A glutamate flanked by leucines and an isoleucine was the most distinctive residue of this site, a negative charge at the edge of a largely hydrophobic helical surface. It belonged to the target, a co-chaperone DjlA N-terminal domain-containing protein from a Myxococcales bacterium, and the binder was a 69-residue minibinder with two helices. Every structure and outcome here was computed from models of the complex, and none was measured.

Target sequence: MELAEKKIYCEVLAQLLIVDGVFASEERAFLNAAMDRLGLTSEDRRDVFRNVNIDDSVESKLGKLGREARRELTAELERAARVDDVLAASERKLIARVREVMAL

Starting design: SPSIEEKIEVLKEALKILEKKLKAKEIIYDLADSTGLKVLMKIMEKKIARVEGYMKELEDMLKNLEAMQ

This is the structural model for those sequences.
């Protein structure tokens, strides 16, 4: 993967993990580990975070990735999905807060 | 203790967040489908069903509260 493609890859990954505009600690740790594996510098990571916007089309960014990058992204998402707290922790916290407000 | 109006607003905001989370999971499911990753598809089916269950619960609460107004 070229550097520009690595940045788009991390942007897509971040946008699928963030969802509600807030990084949970579990999602942040997962994204940082992925950027470590890709060898991104601190400057490259700042570029990625600058370009992450939950309102941007994830589908359009996916279209910029080559076939191998999309396979690697999907494998990464499978690893994330196998960890119960990644992709799920913030929704459990949200539901707990709702139930607390509702006195349930 | 929160008023009926406050509870309604909390539920509406939570439903907006869950809709965004559901969309993200559906994108992951579609990506898994397009790449032939059957295990990821199965995992995401379960996570999607969980979020849909949460949304159903909150929608029912919202309907009950709105009927009290």

The binder's first helix ran from the target's Val101 and Met102, past Leu94 and that glutamate, Glu91, to Leu16 and Leu73. Its second helix returned over the target's Leu77, Ala81 and Ile95. Each round made two replacements in the binder and was compared with the working design, the best one so far.

The first round combined Ala14Lys and Lys21Arg, and the predicted outcome was a large loss. The variant could not be placed reliably on the target. Ala14 had rested against target Leu94, a potentially awkward place for a charge, while Lys21 had formed a salt bridge with target Asp20. Either replacement could have been responsible.

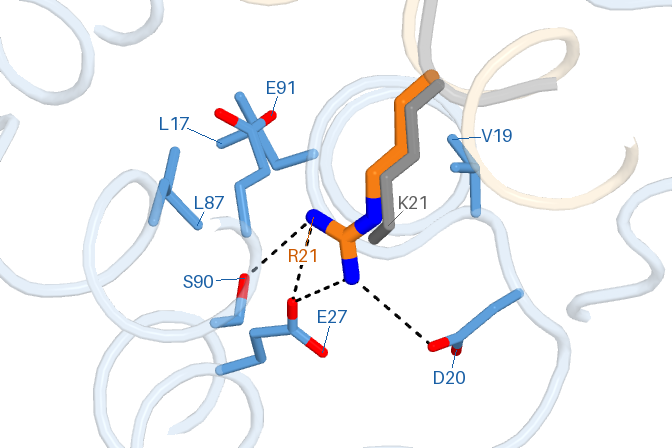
Lys21Arg near target Asp20, Ser90 and Glu91, with the old side chain gray, the new one orange and target residues blue. In every panel, a dashed line is a polar contact in that particular model; the text goes by what most predictions agree on, which may be fewer bonds.

With Ala24Val and Met61Glu, the predicted binding outlook was negative. Valine made firmer contact with target Leu16 than alanine had. At position 61, glutamate kept methionine's contact with target Met102 but lost Leu104, and a charge plausibly suited that greasy patch less well.

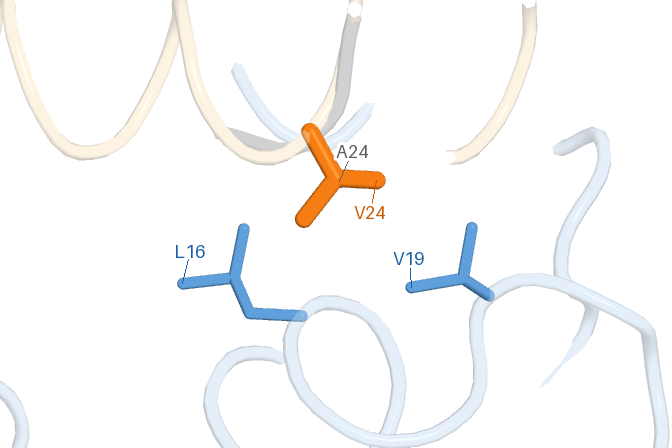
Ala24Val beside target Leu16 and Val19.

Leu11Phe and Lys20Leu came next, and modelled binding worsened. The phenylalanine ring reached beyond target Met102 to Val98 and Val101, while position 20 stayed peripheral. Binder Arg50 lost its salt bridge to target Asp84. Broader hydrophobic contact was evidently no guarantee of a gain.

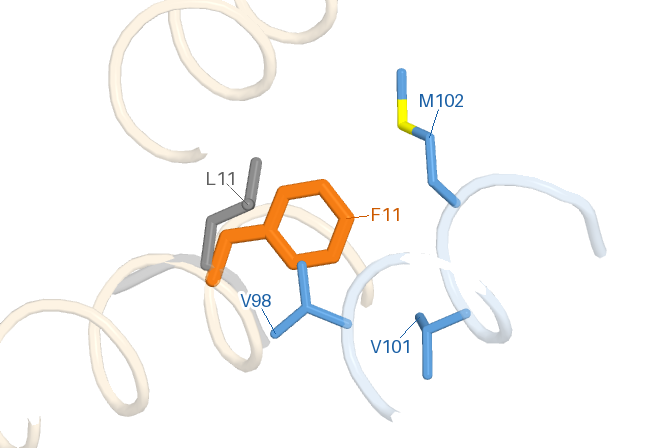
Leu11Phe with target Val98, Val101 and Met102.

The variant with Ala24Lys and Leu37Asn was predicted to bind better, and it became the working design. Where alanine had only grazed the surface, lysine donated hydrogen bonds to the backbone of target Gln15 and Ile18. In the binder's loop, Asn37 traded leucine's contact with target Thr74 for a hydrogen bond to Glu78, and binder Thr35 now bonded to that threonine. Any of these polar contacts may have helped.

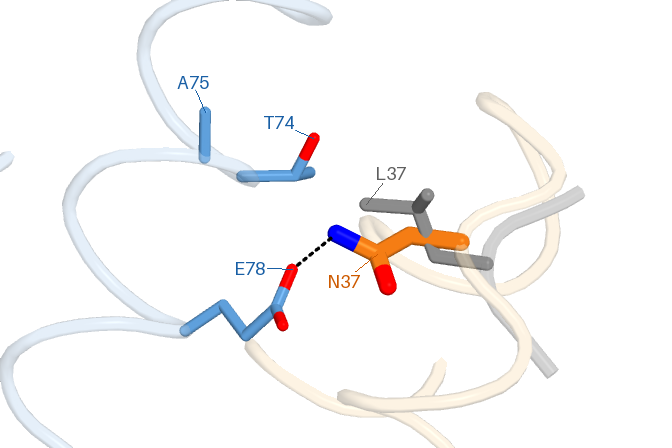
Leu37Asn near target Thr74 and Glu78.

For Thr35His with Leu40Arg, predicted binding fell sharply. Histidine gave up the hydrogen bond to target Thr74 for one to the Arg71 backbone. Arginine reached target Asp84 with a salt bridge but no longer nestled against Thr74 and Leu77 as leucine had. The new polar links apparently could not replace the earlier fit.

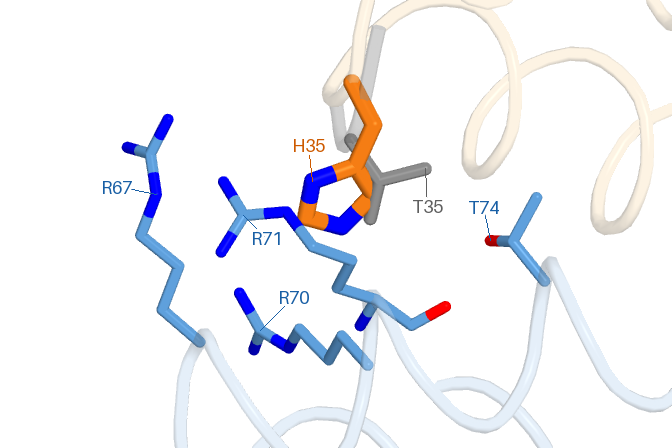
Thr35His beside target Arg70, Arg71 and Thr74.

Leu31Ala and Leu65Ser were predicted to strongly disfavor complex formation. No dependable binding arrangement emerged. Leu31 had sat among target Leu62, Arg70, Leu73 and Thr74, and Leu65 against Met102, so shortening both probably removed hydrophobic support from opposite ends of the interface.

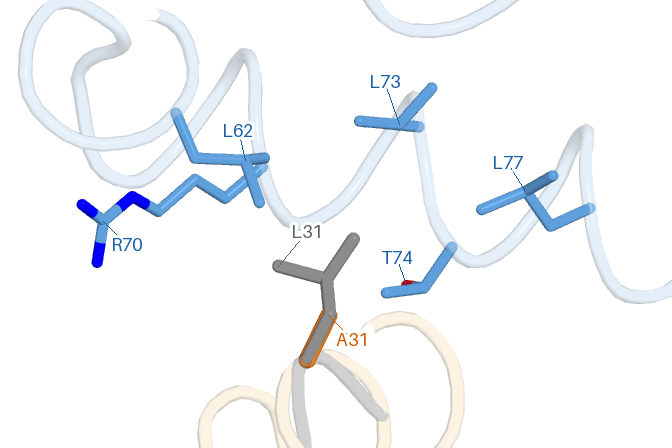
Leu31Ala laid onto the earlier design's pose, among target Leu62, Arg70, Leu73 and Thr74.

For Leu31Ile and Tyr54Val, the computed outcome was a large loss. Isoleucine retained target Leu62 and Thr74 but lost Arg70 and Leu73, while valine retained Ile95 but lost tyrosine's contact with Glu91. Isoleucine matches leucine in size yet branches closer to the backbone, so shape may have mattered at position 31.

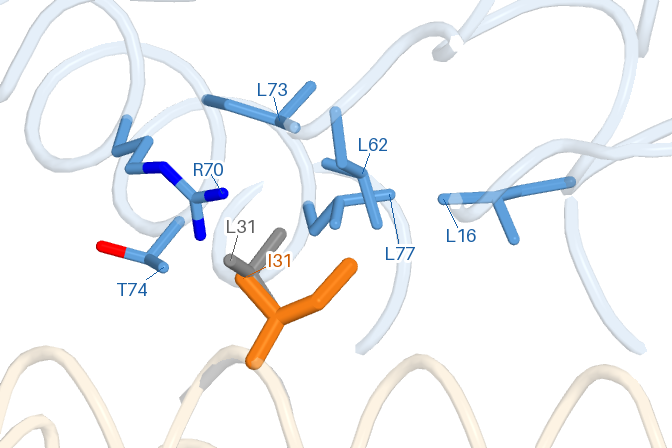
Leu31Ile with target Leu62, Arg70, Leu73 and Thr74.

The modelled outlook for Lys21Ala with Asn37Gly was positive, and both were carried into the working design. Ala21 lay against target Val19 and Glu91 without lysine's hydrogen bond to Ser90, and Gly37 gave up the bond to Glu78. Binder Leu18 gained contact with target Glu91, and binder Lys47 with Leu87. Smaller side chains may have let the helices settle differently, and neither lost bond appeared essential.

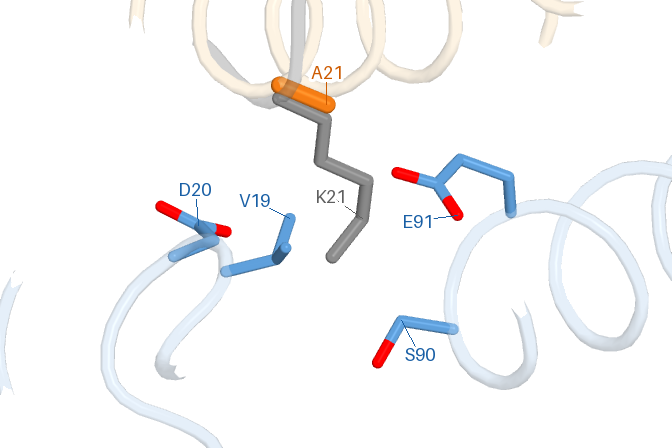
Lys21Ala near target Val19, Ser90 and Glu91.

Leu18His and Val39Gln followed, and predicted binding held about level. Histidine kept leucine's contacts with target Glu91 and Leu94 and added a hydrogen bond to the Glu91 backbone, whereas glutamine loosened valine's contact with Glu78. The working design stayed as it was.

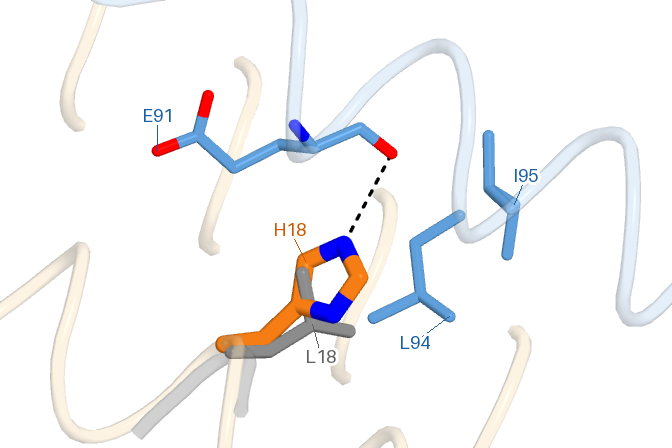
Leu18His beside target Glu91 and Leu94.

The variant carrying Lys24Glu and Leu31Ala was predicted to bind far worse. Glutamate's side chain could not donate lysine's hydrogen bonds to the target backbone and lay against target Val58 instead. Ala31 had no lasting contact with the target. Every round that altered Leu31 had now fared badly, though always with a second replacement present.

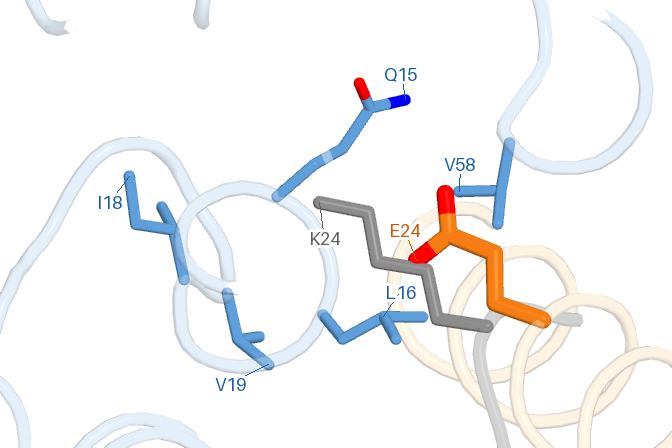
Lys24Glu near target Gln15, Ile18 and Val58.

With Pro2Val and Lys24Leu, computed binding showed little change, and neither was kept. Valine only brushed target Val101, where proline had rested, and leucine lost the bonds to the target's Gln15 and Ile18 backbone. Those bonds therefore seemed dispensable, which pointed toward Leu31Ala as a major cause of the preceding loss.

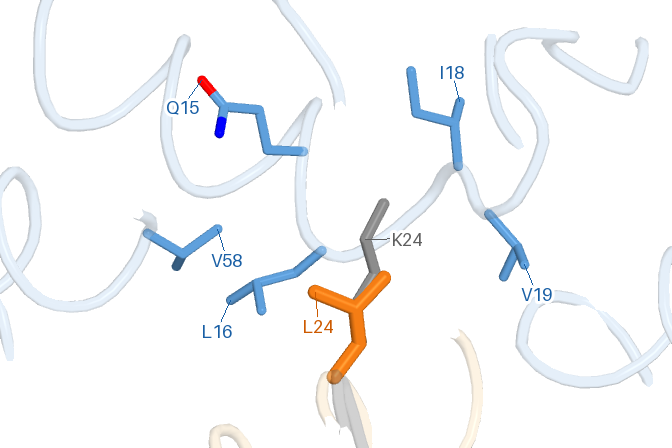
Lys24Leu near target Gln15, Leu16 and Ile18.

Ala14Ile and Tyr54His were predicted to leave complex formation about the same, and were not adopted. Isoleucine extended from target Leu94 to Arg97 and Val98, while histidine kept Ile95 and lost Glu91. Position 14 apparently had room for a larger hydrophobic group, and tyrosine's contact with the glutamate did not look indispensable.

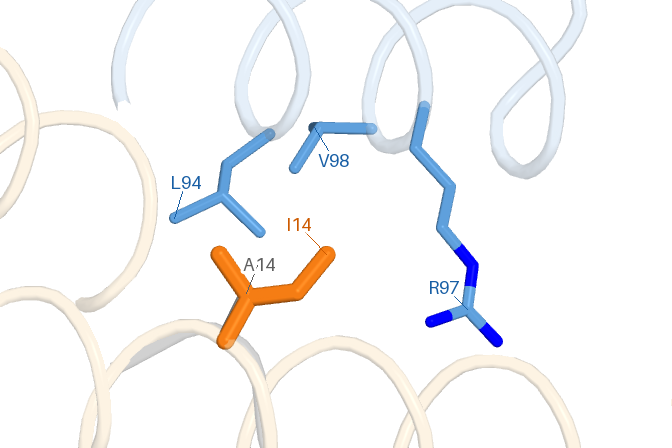
Ala14Ile with target Leu94, Arg97 and Val98.

For Lys7Arg and Glu57Gln, the predicted outcome was a wash, leaving the working design unchanged. Arginine stayed against target Met102 and added a hydrogen bond to the Val101 backbone. Glutamine turned the salt bridge with target Arg99 into a hydrogen bond, suggesting that a neutral partner of similar length could serve there.

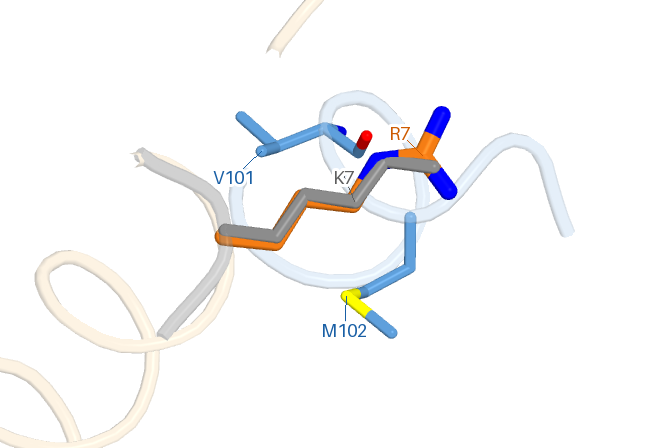
Lys7Arg beside target Val101 and Met102.

With Ile17Thr and Val51Thr, the predicted outlook was positive, and this variant became the working design. Thr17 preserved isoleucine's contacts with target Asp20 and Leu94. Thr51 stayed against target Glu91 and added a hydrogen bond to it, plausibly useful because threonine offers a hydroxyl in nearly the shape of valine. Binder Lys7 also gained bonds to the backbone of target Met102 and Leu104, so the credit could not be assigned to one change.

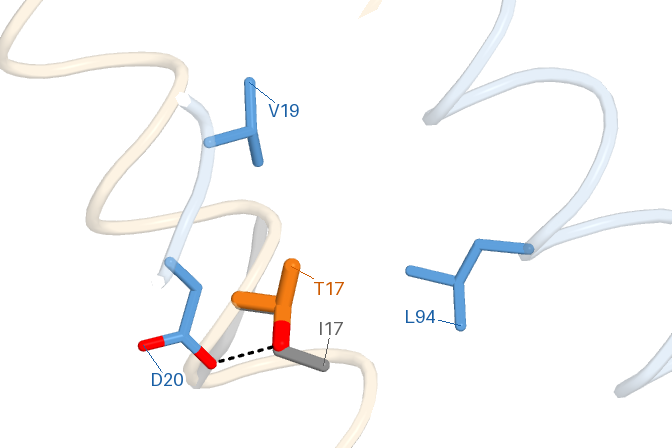
Ile17Thr near target Asp20 and Leu94.

Ser1Phe and Lys47Phe came next, and modelled binding worsened. Ser1 had skimmed target Leu104, but Phe1 found no stable partner. Phe47 kept contact with target Ala81 and Leu87 but could not reproduce lysine's hydrogen bonds to the Ala81 and Val86 backbone, probably leaving those carbonyls less well satisfied. Binder Lys7 lost its backbone bonds too.

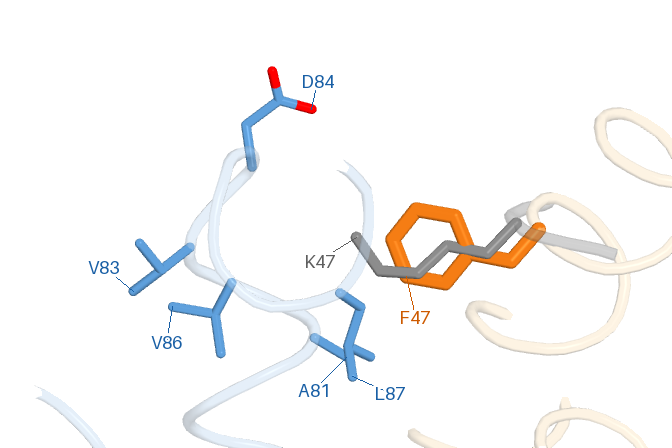
Lys47Phe with target Ala81, Val86 and Leu87.

The variant with Lys24Val and Lys25Pro was predicted to bind much worse. Valine touched target Leu16 but made no backbone bonds. Proline lost both lysine's contact with target Leu87 and its salt bridge to Glu91. Lacking a backbone amide hydrogen, it may also have distorted the first helix.

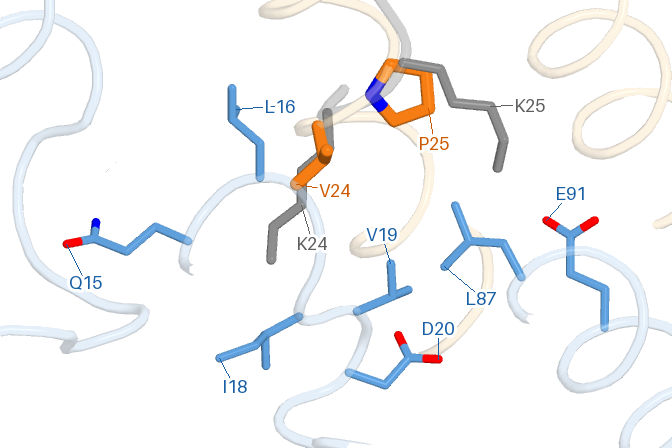
Lys24Val and Lys25Pro near target Gln15, Leu16, Leu87 and Glu91.

For Lys25Glu with Glu57Asp, computed binding dropped steeply. Position 25 now put a negative charge beside target Glu91, likely turning attraction into repulsion. The shorter Asp57 lost the salt bridge to target Arg99. Since the neutral Gln57 had been tolerated, reach may have mattered more than charge at position 57.

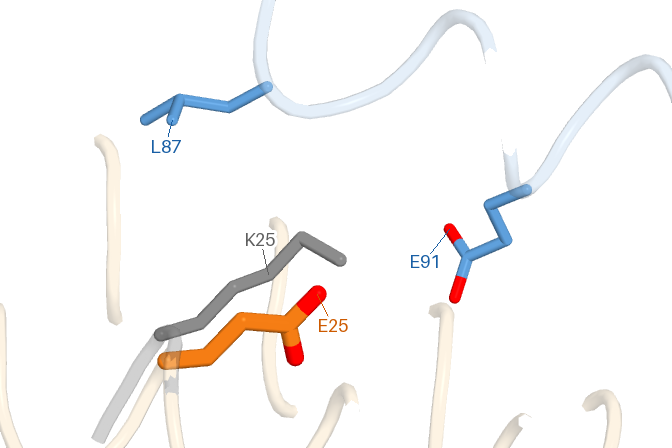
Lys25Glu beside target Leu87 and Glu91.

Lys24Arg and Leu40Val were predicted to weigh heavily against complex formation. Arginine kept the backbone bond to target Ile18 but lost the one to Gln15. Valine retained target Glu78 while losing Thr74 and Leu77. Given the earlier tolerance of Leu24, the shortened side chain at position 40 was a reasonable suspect, though arginine's bulk could also have contributed.

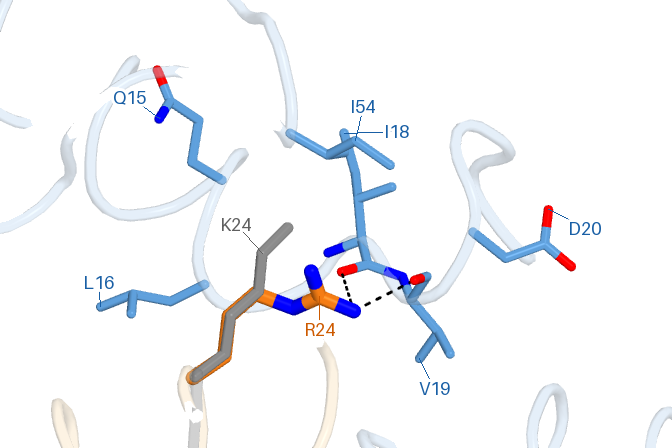
Lys24Arg near target Gln15, Leu16 and Ile18.

For Thr17Arg and Ile43Lys, the predicted outcome was a loss. Arginine kept threonine's contacts and added a salt bridge to target Asp20. Lysine kept isoleucine's contacts with target Ala81 and Arg82, but brought a positive charge close to that arginine. Repulsion may have outweighed the new bridge, and binder Lys7 again lost its backbone bonds.

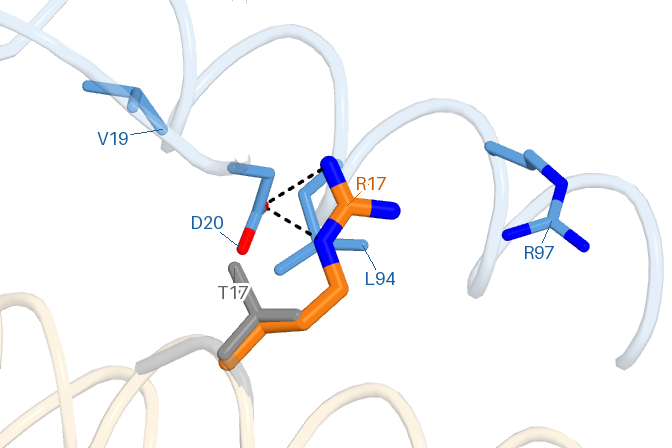
Thr17Arg beside target Asp20 and Leu94.

The best design overall was the one produced by Ile17Thr and Val51Thr, and it also carried Lys21Ala, Ala24Lys and Leu37Gly. It was predicted to bind far better than the start, with a confidently modelled interface.

Final design: SPSIEEKIEVLKEALKTLEKALKKKEIIYDLADSTGGKVLMKIMEKKIARTEGYMKELEDMLKNLEAMQ

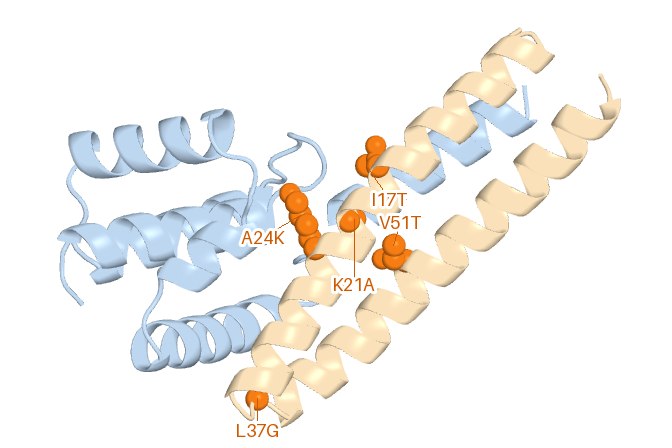
The final complex, with the target pale blue, the binder pale orange and the side chains that differ from the start as orange spheres.

The predictions favored a hydrophobic framework edged with well-placed polar groups, although the paired replacements left individual contributions uncertain. Leucine was preferred at binder position 31, against target Leu62, Arg70 and Leu73, and at position 40, against Thr74 and Leu77. Binder Ile27 and Ile28 covered target Leu16, and binder Leu11 and Leu58 met target Met102 and Ile95 respectively, though only Leu11 of these was varied.

Around target Glu91, the predictions favored a positive Lys25 and a hydrogen-bonding Thr51 on the binder. They also favored binder Lys47 for the target's backbone carbonyls, Thr35 for target Thr74, and a side chain at position 57 long enough to reach target Arg99. Small residues suited binder positions 17, 21 and 37, and lysine suited position 24, with leucine tolerated.

The changes to avoid, on these predictions, were shortening or reshaping Leu31 and Leu40, putting proline into the first helix, introducing charges against hydrophobic patches, and placing like charges beside target Glu91 or Arg82. An added salt bridge or a larger contact surface was not enough to ensure better predicted binding.